A binder for this site on a Streptomyces VCBS repeat-containing protein faces a mixed surface: hydrophobic side chains on strands, beside loops rich in glycine and aspartate. Covering it means displacing water from nonpolar groups, exposed backbone and negative charges, each at a different cost.

Target sequence: MRELAAGDVTGDGKADIVTVDKTDAQLRLYTGSGGDVDYTKVIGTGWGSMTNLAVGDVTGDRKADVVANRADSGELNLYVSTGGDVNFSKQIGSSFQVMNRLTLADINADGKADVVATGRATGDLNLYTSSGDDITGAGVIGHGWATVKHLV

The starting design is a 64-residue minibinder with three helices: QYFVKFVIKYLQKQFGMKNKKTIFIEAMKILAQYALDEAGGDIPEAIKIIRKYYKEANKILNNQ

Structure prediction before any mutation:
């Protein structure tokens, strides 16, 4: 289960880590302290079915947010950072169970992280651009990514 | 420390990254995924590897 992602959730310019462990279904925050990361707290419950966990500043407020999809329904959800926690905002996508290698990056240079994900069957790299509280499909931006272990 | 240096240099060159905080955060996004794979999906082991990468990345960037 690939339920670990990094980003600046606290907004302090240091990388933090979020994790989901299937054994207790909790979303946990580890905060960066300038030379290490330390466990801080549980920031979500009921995460046992979540996959494609990614961290990035979708809203453009310089605090990295959390995105993940339910494995069963394919609902892609946005959880907005408050600087030490996250709050569910809304469902921003559907059918994401067909995707893997989901990452958040500011592709169009508008200061908001966008969704980039690989179709499991197609190997196509799909782009969804952020409006700050939602995403919009922007097409296939690459082919032949089915064999790539991680996006770099 | 060789792999971490490669990731940092790649980000600096390919994306023209100039801000050390930005480079550090983007590098850790990549390194965390490799740490999880190296740990076979085991979160406690992945965190141990991430702590190693975190220290290595800070050292490399502070020496530039």
């Amino acid at each position: 289960m690939r339920e670990l992602a990094a980003g600046d959730v606290t907004g302090d310019g240091k990388a933090d880590i979020v994790t989901v462990d299937k054994t207790d279904a909790q979303l946990r925050l580890y905060t960066g302290s300038g030379g290490d990361v330390d466990y801080t707290k549980v920031i979500g419950t009921g995460w046992g079915s979540m996959t494609n966990l990614a961290v990035g500043d979708v809203t453009g407020d310089r605090k990295a947010d959390v995105v993940a999809n339910r494995a069963d329904s394919g609902e892609l959800n946005l959880y907005v950072s408050t600087g030490g926690d996250v709050n569910f905002s809304k469902q921003i996508g559907s059918s994401f169970q067909v995707m893997n290698r989901l990452t958040l990056a500011d592709i169009n240079a508008d200061g908001k992280a966008d969704v980039v994900a690989t179709g499991r069957a197609t190997g196509d790299l799909n782009l969804y651009t952020s409006s700050g509280d939602d995403i919009t499909g922007a097409g296939v931006i690459g082919h032949g990514w089915a064999t790539v272990k991680h996006l770099v | 420390q060789y792999f971490v240096k490669f990731v940092i240099k790649y980000l600096q060159k390919q994306f023209g990254m100039k801000n050390k905080k930005t480079i550090f955060i983007e590098a850790m996004k990549i390194l965390a995924q490799y740490a999880l794979d190296e740990a076979g999906g085991d979160i406690p082991e992945a965190i141990k590897i991430i702590r190693k990468y975190y220290k290595e990345a800070n050292k490399i960037l502070n020496n530039q």

All structures here are computed rather than measured, as is every judgment of whether binding rises, falls or holds. Each round makes substitutions in the parent sequence, the best design so far, and is compared with it. Residues belong to the binder unless assigned to the target.

## Round 1: A32L, K55I

Following A32L and K55I, the predicted complex is far less stable. Ala32 on helix 2 sits just within reach of target Leu4, Ala6 and Ile17, while Lys55 on helix 3 forms a salt bridge with target Asp36. Neither replacement keeps a steady contact, and the binder docks differently. Crowding by leucine, loss of the charge pair, or both may be responsible.

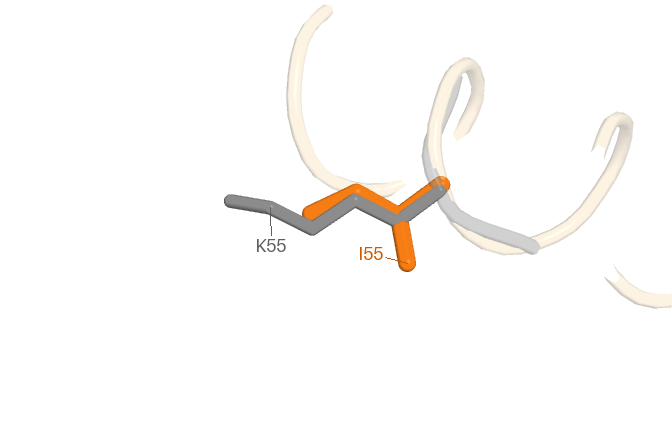
K55I, with the old binder laid onto the new pose, shows the old side chain in gray and the new in orange, with no target residue (blue elsewhere) near enough to draw. Throughout, dashed lines are the polar contacts of just the one model drawn; the text follows the consensus of the predictions, so the two can differ.

## Round 2: K9Y, N58D

Once K9Y and N58D are introduced, the modelled interaction strengthens. Position 9 on helix 1 makes no lasting contact as either residue. On helix 3, position 58 trades a hydrogen bond to the backbone of target Gly34 for contact with target Gly35. These contacts do not explain the gain. Both substitutions enter the parent sequence.

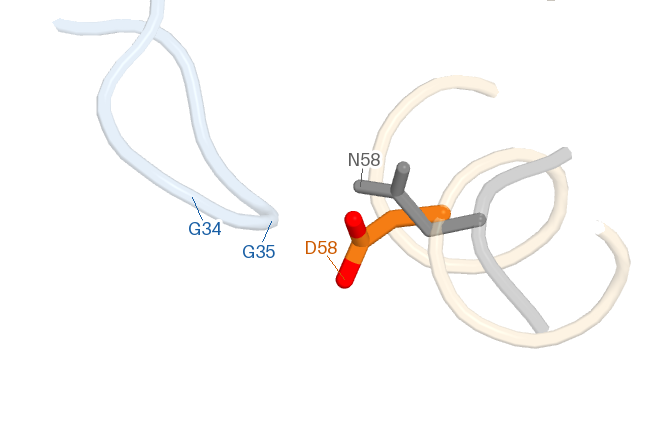
N58D beside target Gly34 and Gly35.

## Round 3: D37W, A46I

The D37W and A46I variant is predicted to bind more weakly. Asp37 on helix 2 hydrogen-bonds to target His150, whereas tryptophan finds no steady partner, and Gln33 also loses that histidine. Ile46 and Leu36 now reach target Arg2, apparently too little compensation.

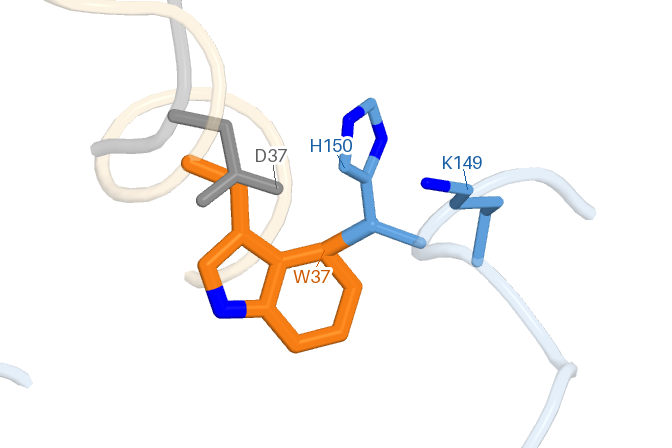
D37W with target Lys149 and His150.

## Round 4: D37L, I47Q, R51E, Y54L

After D37L, I47Q, R51E and Y54L, computed binding is far worse. No reliable placement emerges, so only the parent's contacts can guide us. Asp37 bonds to target His150, and on helix 3, Ile47 meets target Tyr30, Arg51 pairs with target Asp36 and Asp38, and Tyr54 covers target Ala15 and Gly35 through Val37. Glutamate facing aspartates should be repelled, but any of the substitutions could contribute.

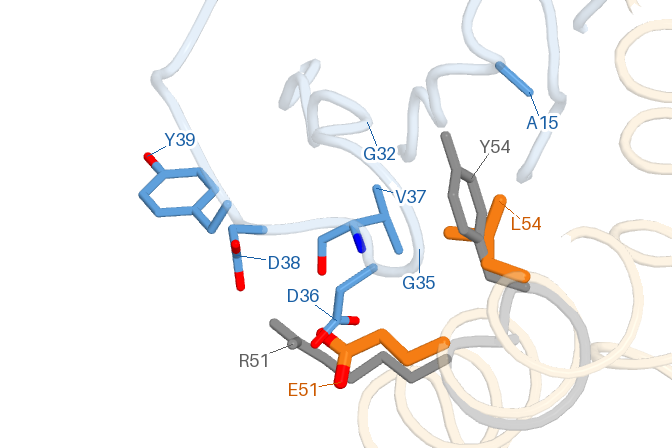
Y54L and R51E, laid onto the earlier pose, near target Ala15, Asp36, Val37 and Asp38.

## Round 5: R51V, K55R

For R51V and K55R, the computation gives weaker binding. Valine gives up Arg51's salt bridges to target Asp36 and Asp38 and its hydrogen bond to the backbone of target Val37. Arg55 keeps the bridge to target Asp36 and adds a bond to the backbone of target Gly35, so the loss probably arises at position 51.

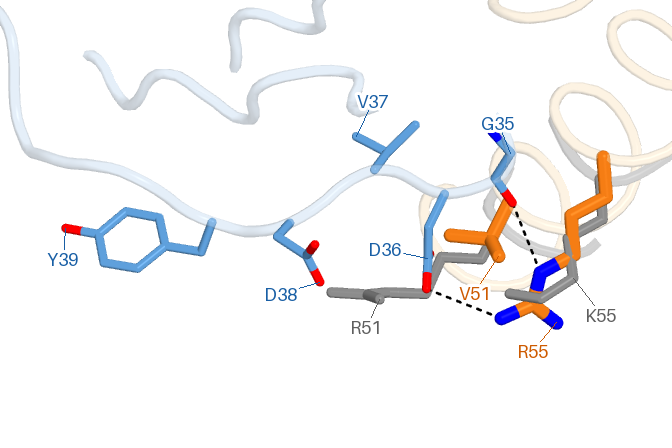
R51V and K55R along target Gly35 through Tyr39.

## Round 6: K21S, I47M

With K21S and I47M, the binder is expected to hold the target about as firmly. Ser21 on helix 2 adds a hydrogen bond to the backbone of target Gly13, and Met47 reaches target Ile17 as well as Tyr30. However, Arg51 loses its bridge to target Asp38, and the effects may cancel. The parent sequence stays unchanged.

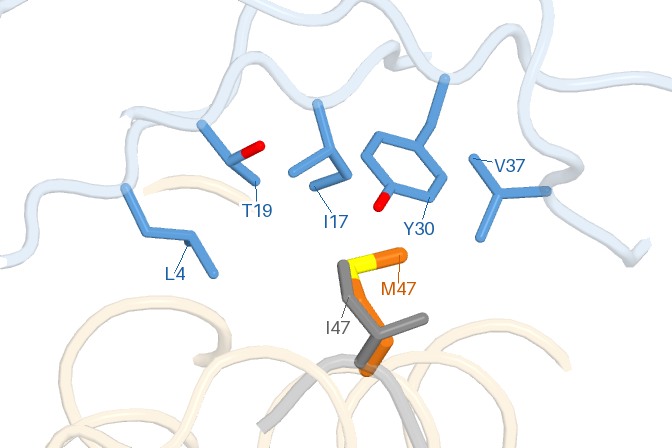
I47M among target Ile17, Thr19, Tyr30 and Val37.

## Round 7: I50P, Y54D

Following I50P and Y54D, the modelled complex is far less stable, and its arrangement is uncertain. In the parent, Ile50 rests against target Leu4 and Ile17. Proline lacks the backbone NH a helix needs and probably distorts helix 3, while Asp54 would replace a broad ring with a negative charge near target Asp36.

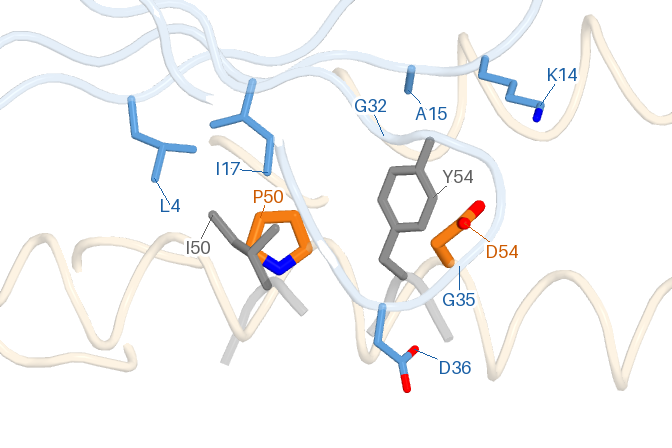
Y54D and I50P with target Leu4, Ala15, Ile17 and Asp36.

## Round 8: I43K, I47E

Once I43K and I47E are introduced, the predicted interaction weakens greatly. Ile43, early in helix 3, lies against target Leu4 and Thr19. Lysine instead meets target Met1 and pairs with target Asp21, but approaches the like charge of target Arg28. Glu47 hydrogen-bonds to target Tyr30, while Lys29 loses target Ala6 and Arg51 loses target Asp38. The new polar bonds probably cannot repay the cost of putting charges on a largely nonpolar patch.

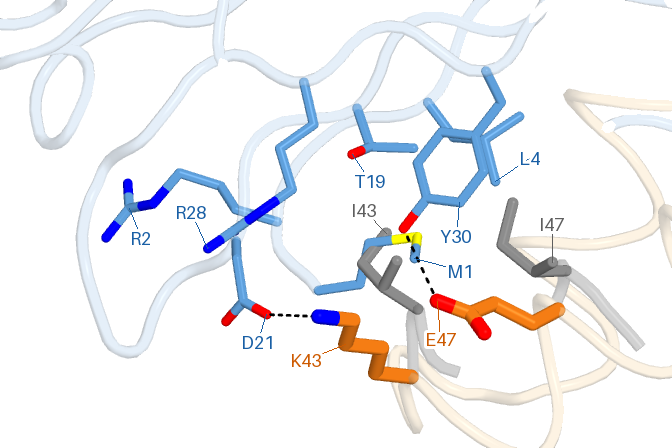
I43K and I47E near target Leu4, Asp21, Arg28 and Tyr30.

## Round 9: Q33S, I50L

The Q33S and I50L variant is computed to bind more weakly. Gln33 on helix 2 hydrogen-bonds to the backbone of target Leu4 and touches target His150, and the shorter serine does neither. Leu50 retains target Leu4 and Ile17, which makes lost reach at position 33 the likelier cause, though leucine's shape may also matter.

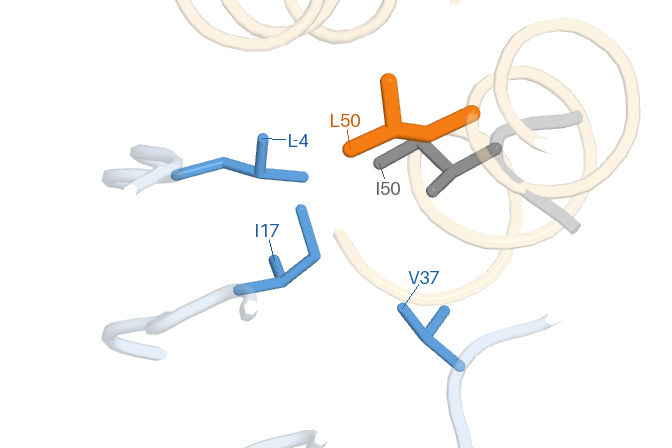
I50L against target Leu4, Ile17 and Val37.

## Round 10: F6R, I47M, R51K, Y54F

After F6R, I47M, R51K and Y54F, predicted binding is better. Position 6 stays out of the interface, and Lys51 preserves arginine's salt bridges and hydrogen bond. Phe54 lacks tyrosine's bond to the backbone of target Ala15, but both it and Met47 now touch target Ile17.

Phe24 and Asp58 also gain target Gly34, Lys55 exchanges its salt bridge for a backbone bond with target Gly35, and Leu36 leaves target Leu4. Fuller burial of the nonpolar surface may explain the gain, although no substitution is isolated. All four enter the parent sequence.

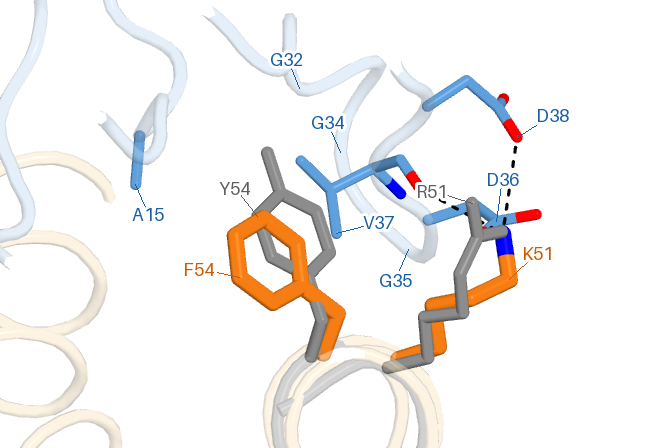
Y54F and R51K with target Ala15 and Gly34 through Asp38.

## Round 11: F3L, M47F

For F3L and M47F, the computation gives weaker binding. Position 3 has no steady contact before or after. Phe47 keeps methionine's partners and adds target Thr19 and Val37, yet Ile50 loses target Ile17. The rigid ring may crowd its neighbour, so touching more residues need not mean fitting better.

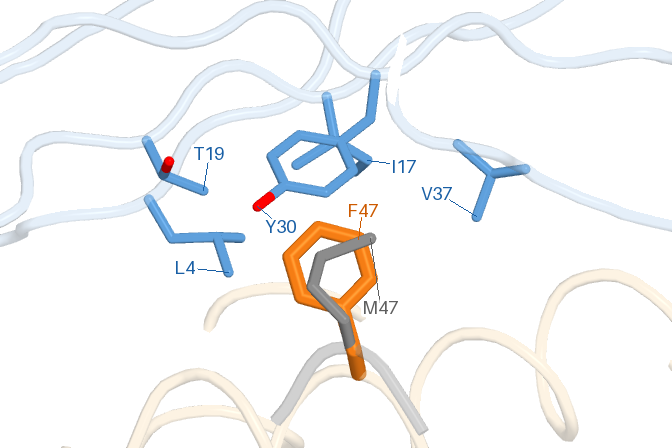
M47F among target Ile17, Thr19, Tyr30 and Val37.

## Round 12: F24K, I25D, M47F, K51P

With F24K, I25D, M47F and K51P, the modelled binder holds the target far less firmly. On helix 2, positions 24 and 25 both leave target Ala15, though Lys24 bonds to the backbone of target Gly13. Phe47 again spreads its contacts, Pro51 forfeits lysine's salt bridges and hydrogen bond, and the binder shifts. Lost nonpolar cover, lost charge pairing and helix strain are all plausible causes.

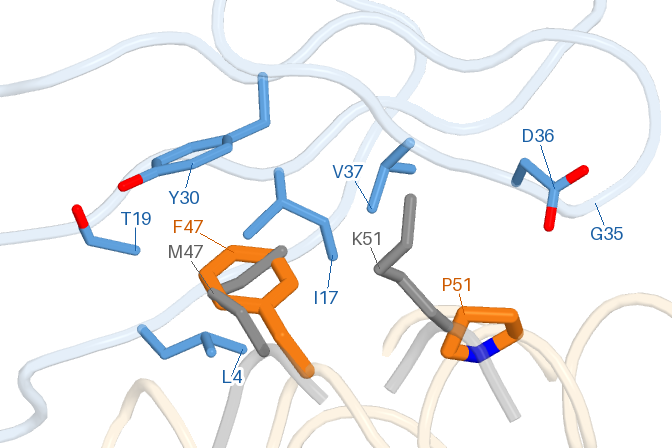
M47F and K51P near target Ile17, Tyr30, Asp36 and Val37.

## Round 13: D42Y, I43K

Following D42Y and I43K, the predicted complex is less stable. In the binder's loop, Asp42 grazes target Arg2, but Tyr42 has no steady partner, and Gly41 loses its backbone bond to that arginine. Lys43 again pairs with target Asp21 while abandoning target Leu4, which suggests that this salt bridge is a poor exchange for nonpolar contact.

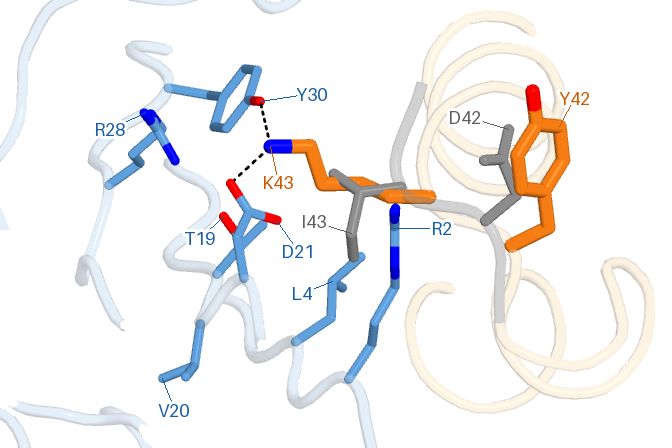
I43K and D42Y with target Arg2, Leu4, Thr19 and Asp21.

## Round 14: K21E, F24E, I25L, L36F

Once K21E, F24E, I25L and L36F are introduced on helix 2, the computed interaction weakens. Glu21 still touches target Gly13, and Glu24 swaps target Ala15 and Gly34 for a salt bridge with target Lys14. Leu25 adds target Asp8, and Phe36 settles against target Glu3 and Leu4. Meanwhile Gln33 and Gly41 lose their hydrogen bonds to the target and Phe54 loses target Ile17, losses that may outweigh the additions.

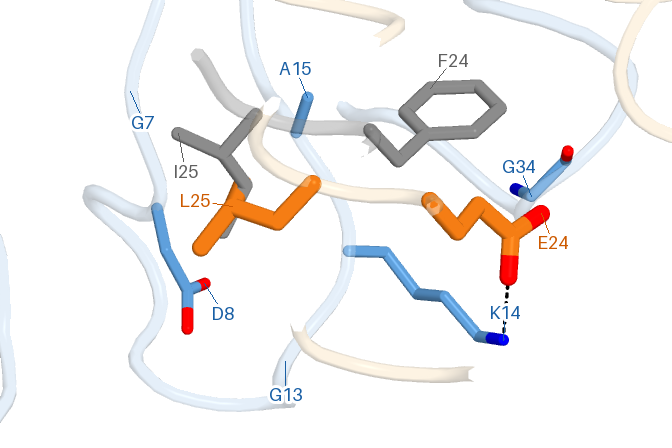
I25L and F24E beside target Asp8, Lys14, Ala15 and Gly34.

## Round 15: I43S, F54Q

The I43S and F54Q variant is predicted to bind far more weakly, with no dependable docking geometry. In the parent, Ile43 covers target Leu4, Thr19 and Asp21, while Phe54 spans target Ala15, Ile17 and Gly35 through Val37. Smaller polar replacements probably remove hydrophobic anchors at separate points along helix 3.

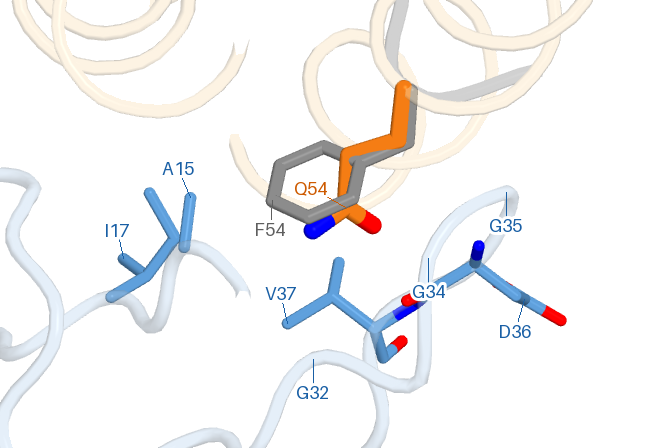
F54Q, laid onto the earlier pose, near target Ala15, Ile17 and Val37.

## Round 16: R6A, F24L, Y34W, I43Y

After R6A, F24L, Y34W and I43Y, expected binding is far worse, and the binder cannot be placed with confidence. Arg6 and Tyr34 have no steady target contacts to lose. Tyrosine may be too bulky for Ile43's place by target Leu4, and Leu24 may cover target Ala15 and Gly34 less well, but the cause is unresolved.

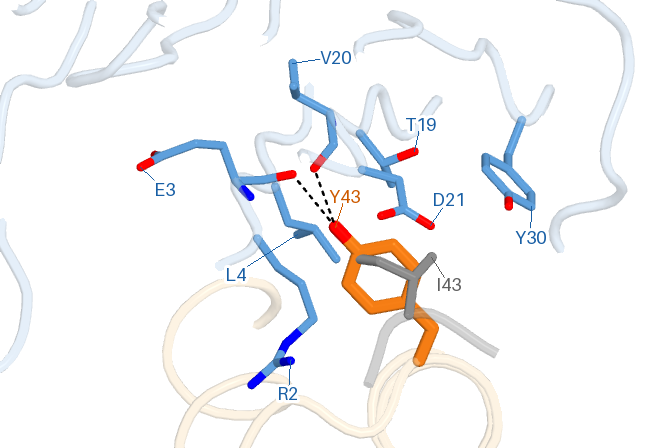
I43Y with target Leu4, Thr19, Asp21 and Tyr30.

## Round 17: I43V, F54L

For I43V and F54L, the computation gives weaker binding. Val43 keeps target Thr19 and gains target Arg2 but loses target Leu4 and Asp21. Leu54 no longer reaches target Ala15 or Ile17, and Lys51 loses target Asp38. Both replacements are nonpolar, so size and shape appear to matter too.

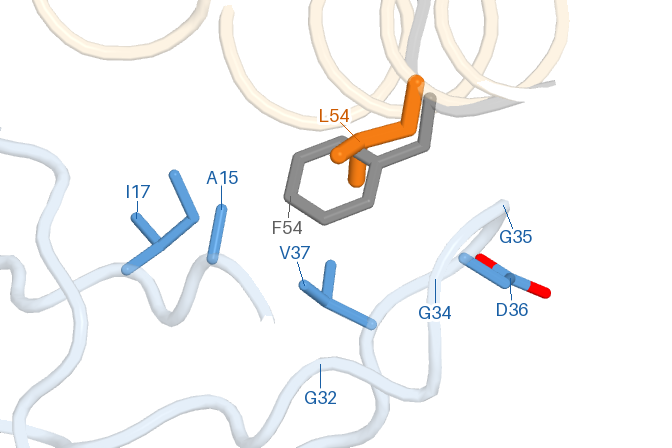
F54L with target Ala15, Ile17 and Gly35 through Val37.

## The resulting design

The best design comes from round 10 and carries F6R, K9Y, I47M, R51K, Y54F and N58D. It is predicted to bind far better than the starting design, with a confidently modelled interface.

Final sequence: QYFVKRVIYYLQKQFGMKNKKTIFIEAMKILAQYALDEAGGDIPEAMKIIKKYFKEADKILNNQ

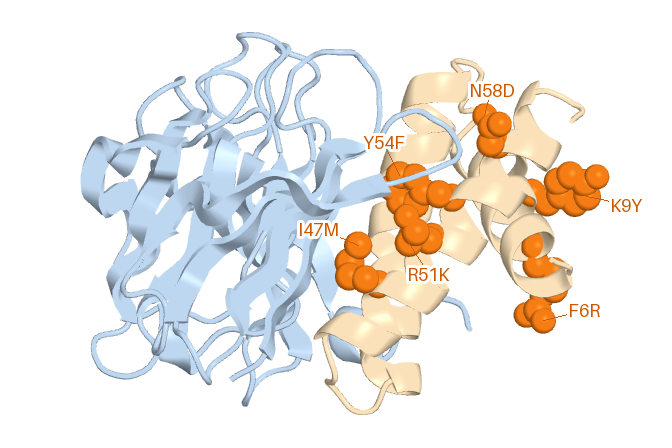
The whole final complex, with the target pale blue, the binder pale orange and side chains that differ from the start as orange spheres.

## What the target wants

The predictions favor an interface carried largely by helix 3, though every preference is inferred from substitutions made in combination. Its nonpolar face suits the target's strands, with isoleucine at 43 and 50, flexible methionine or isoleucine at 47, and an aromatic ring at 54. Position 51 favors lysine or arginine, long and positive enough to pair with target Asp36 and Asp38. On helix 2, the favored pattern is hydrophobic residues at 24 and 25 over target Ala15, a small residue at 32, and glutamine at 33 to reach the target backbone.

The predictions argue against proline within helix 3, charges on the nonpolar face even when they form new bonds, smaller side chains at 43 and 54, and aromatic bulk at 43 or 47.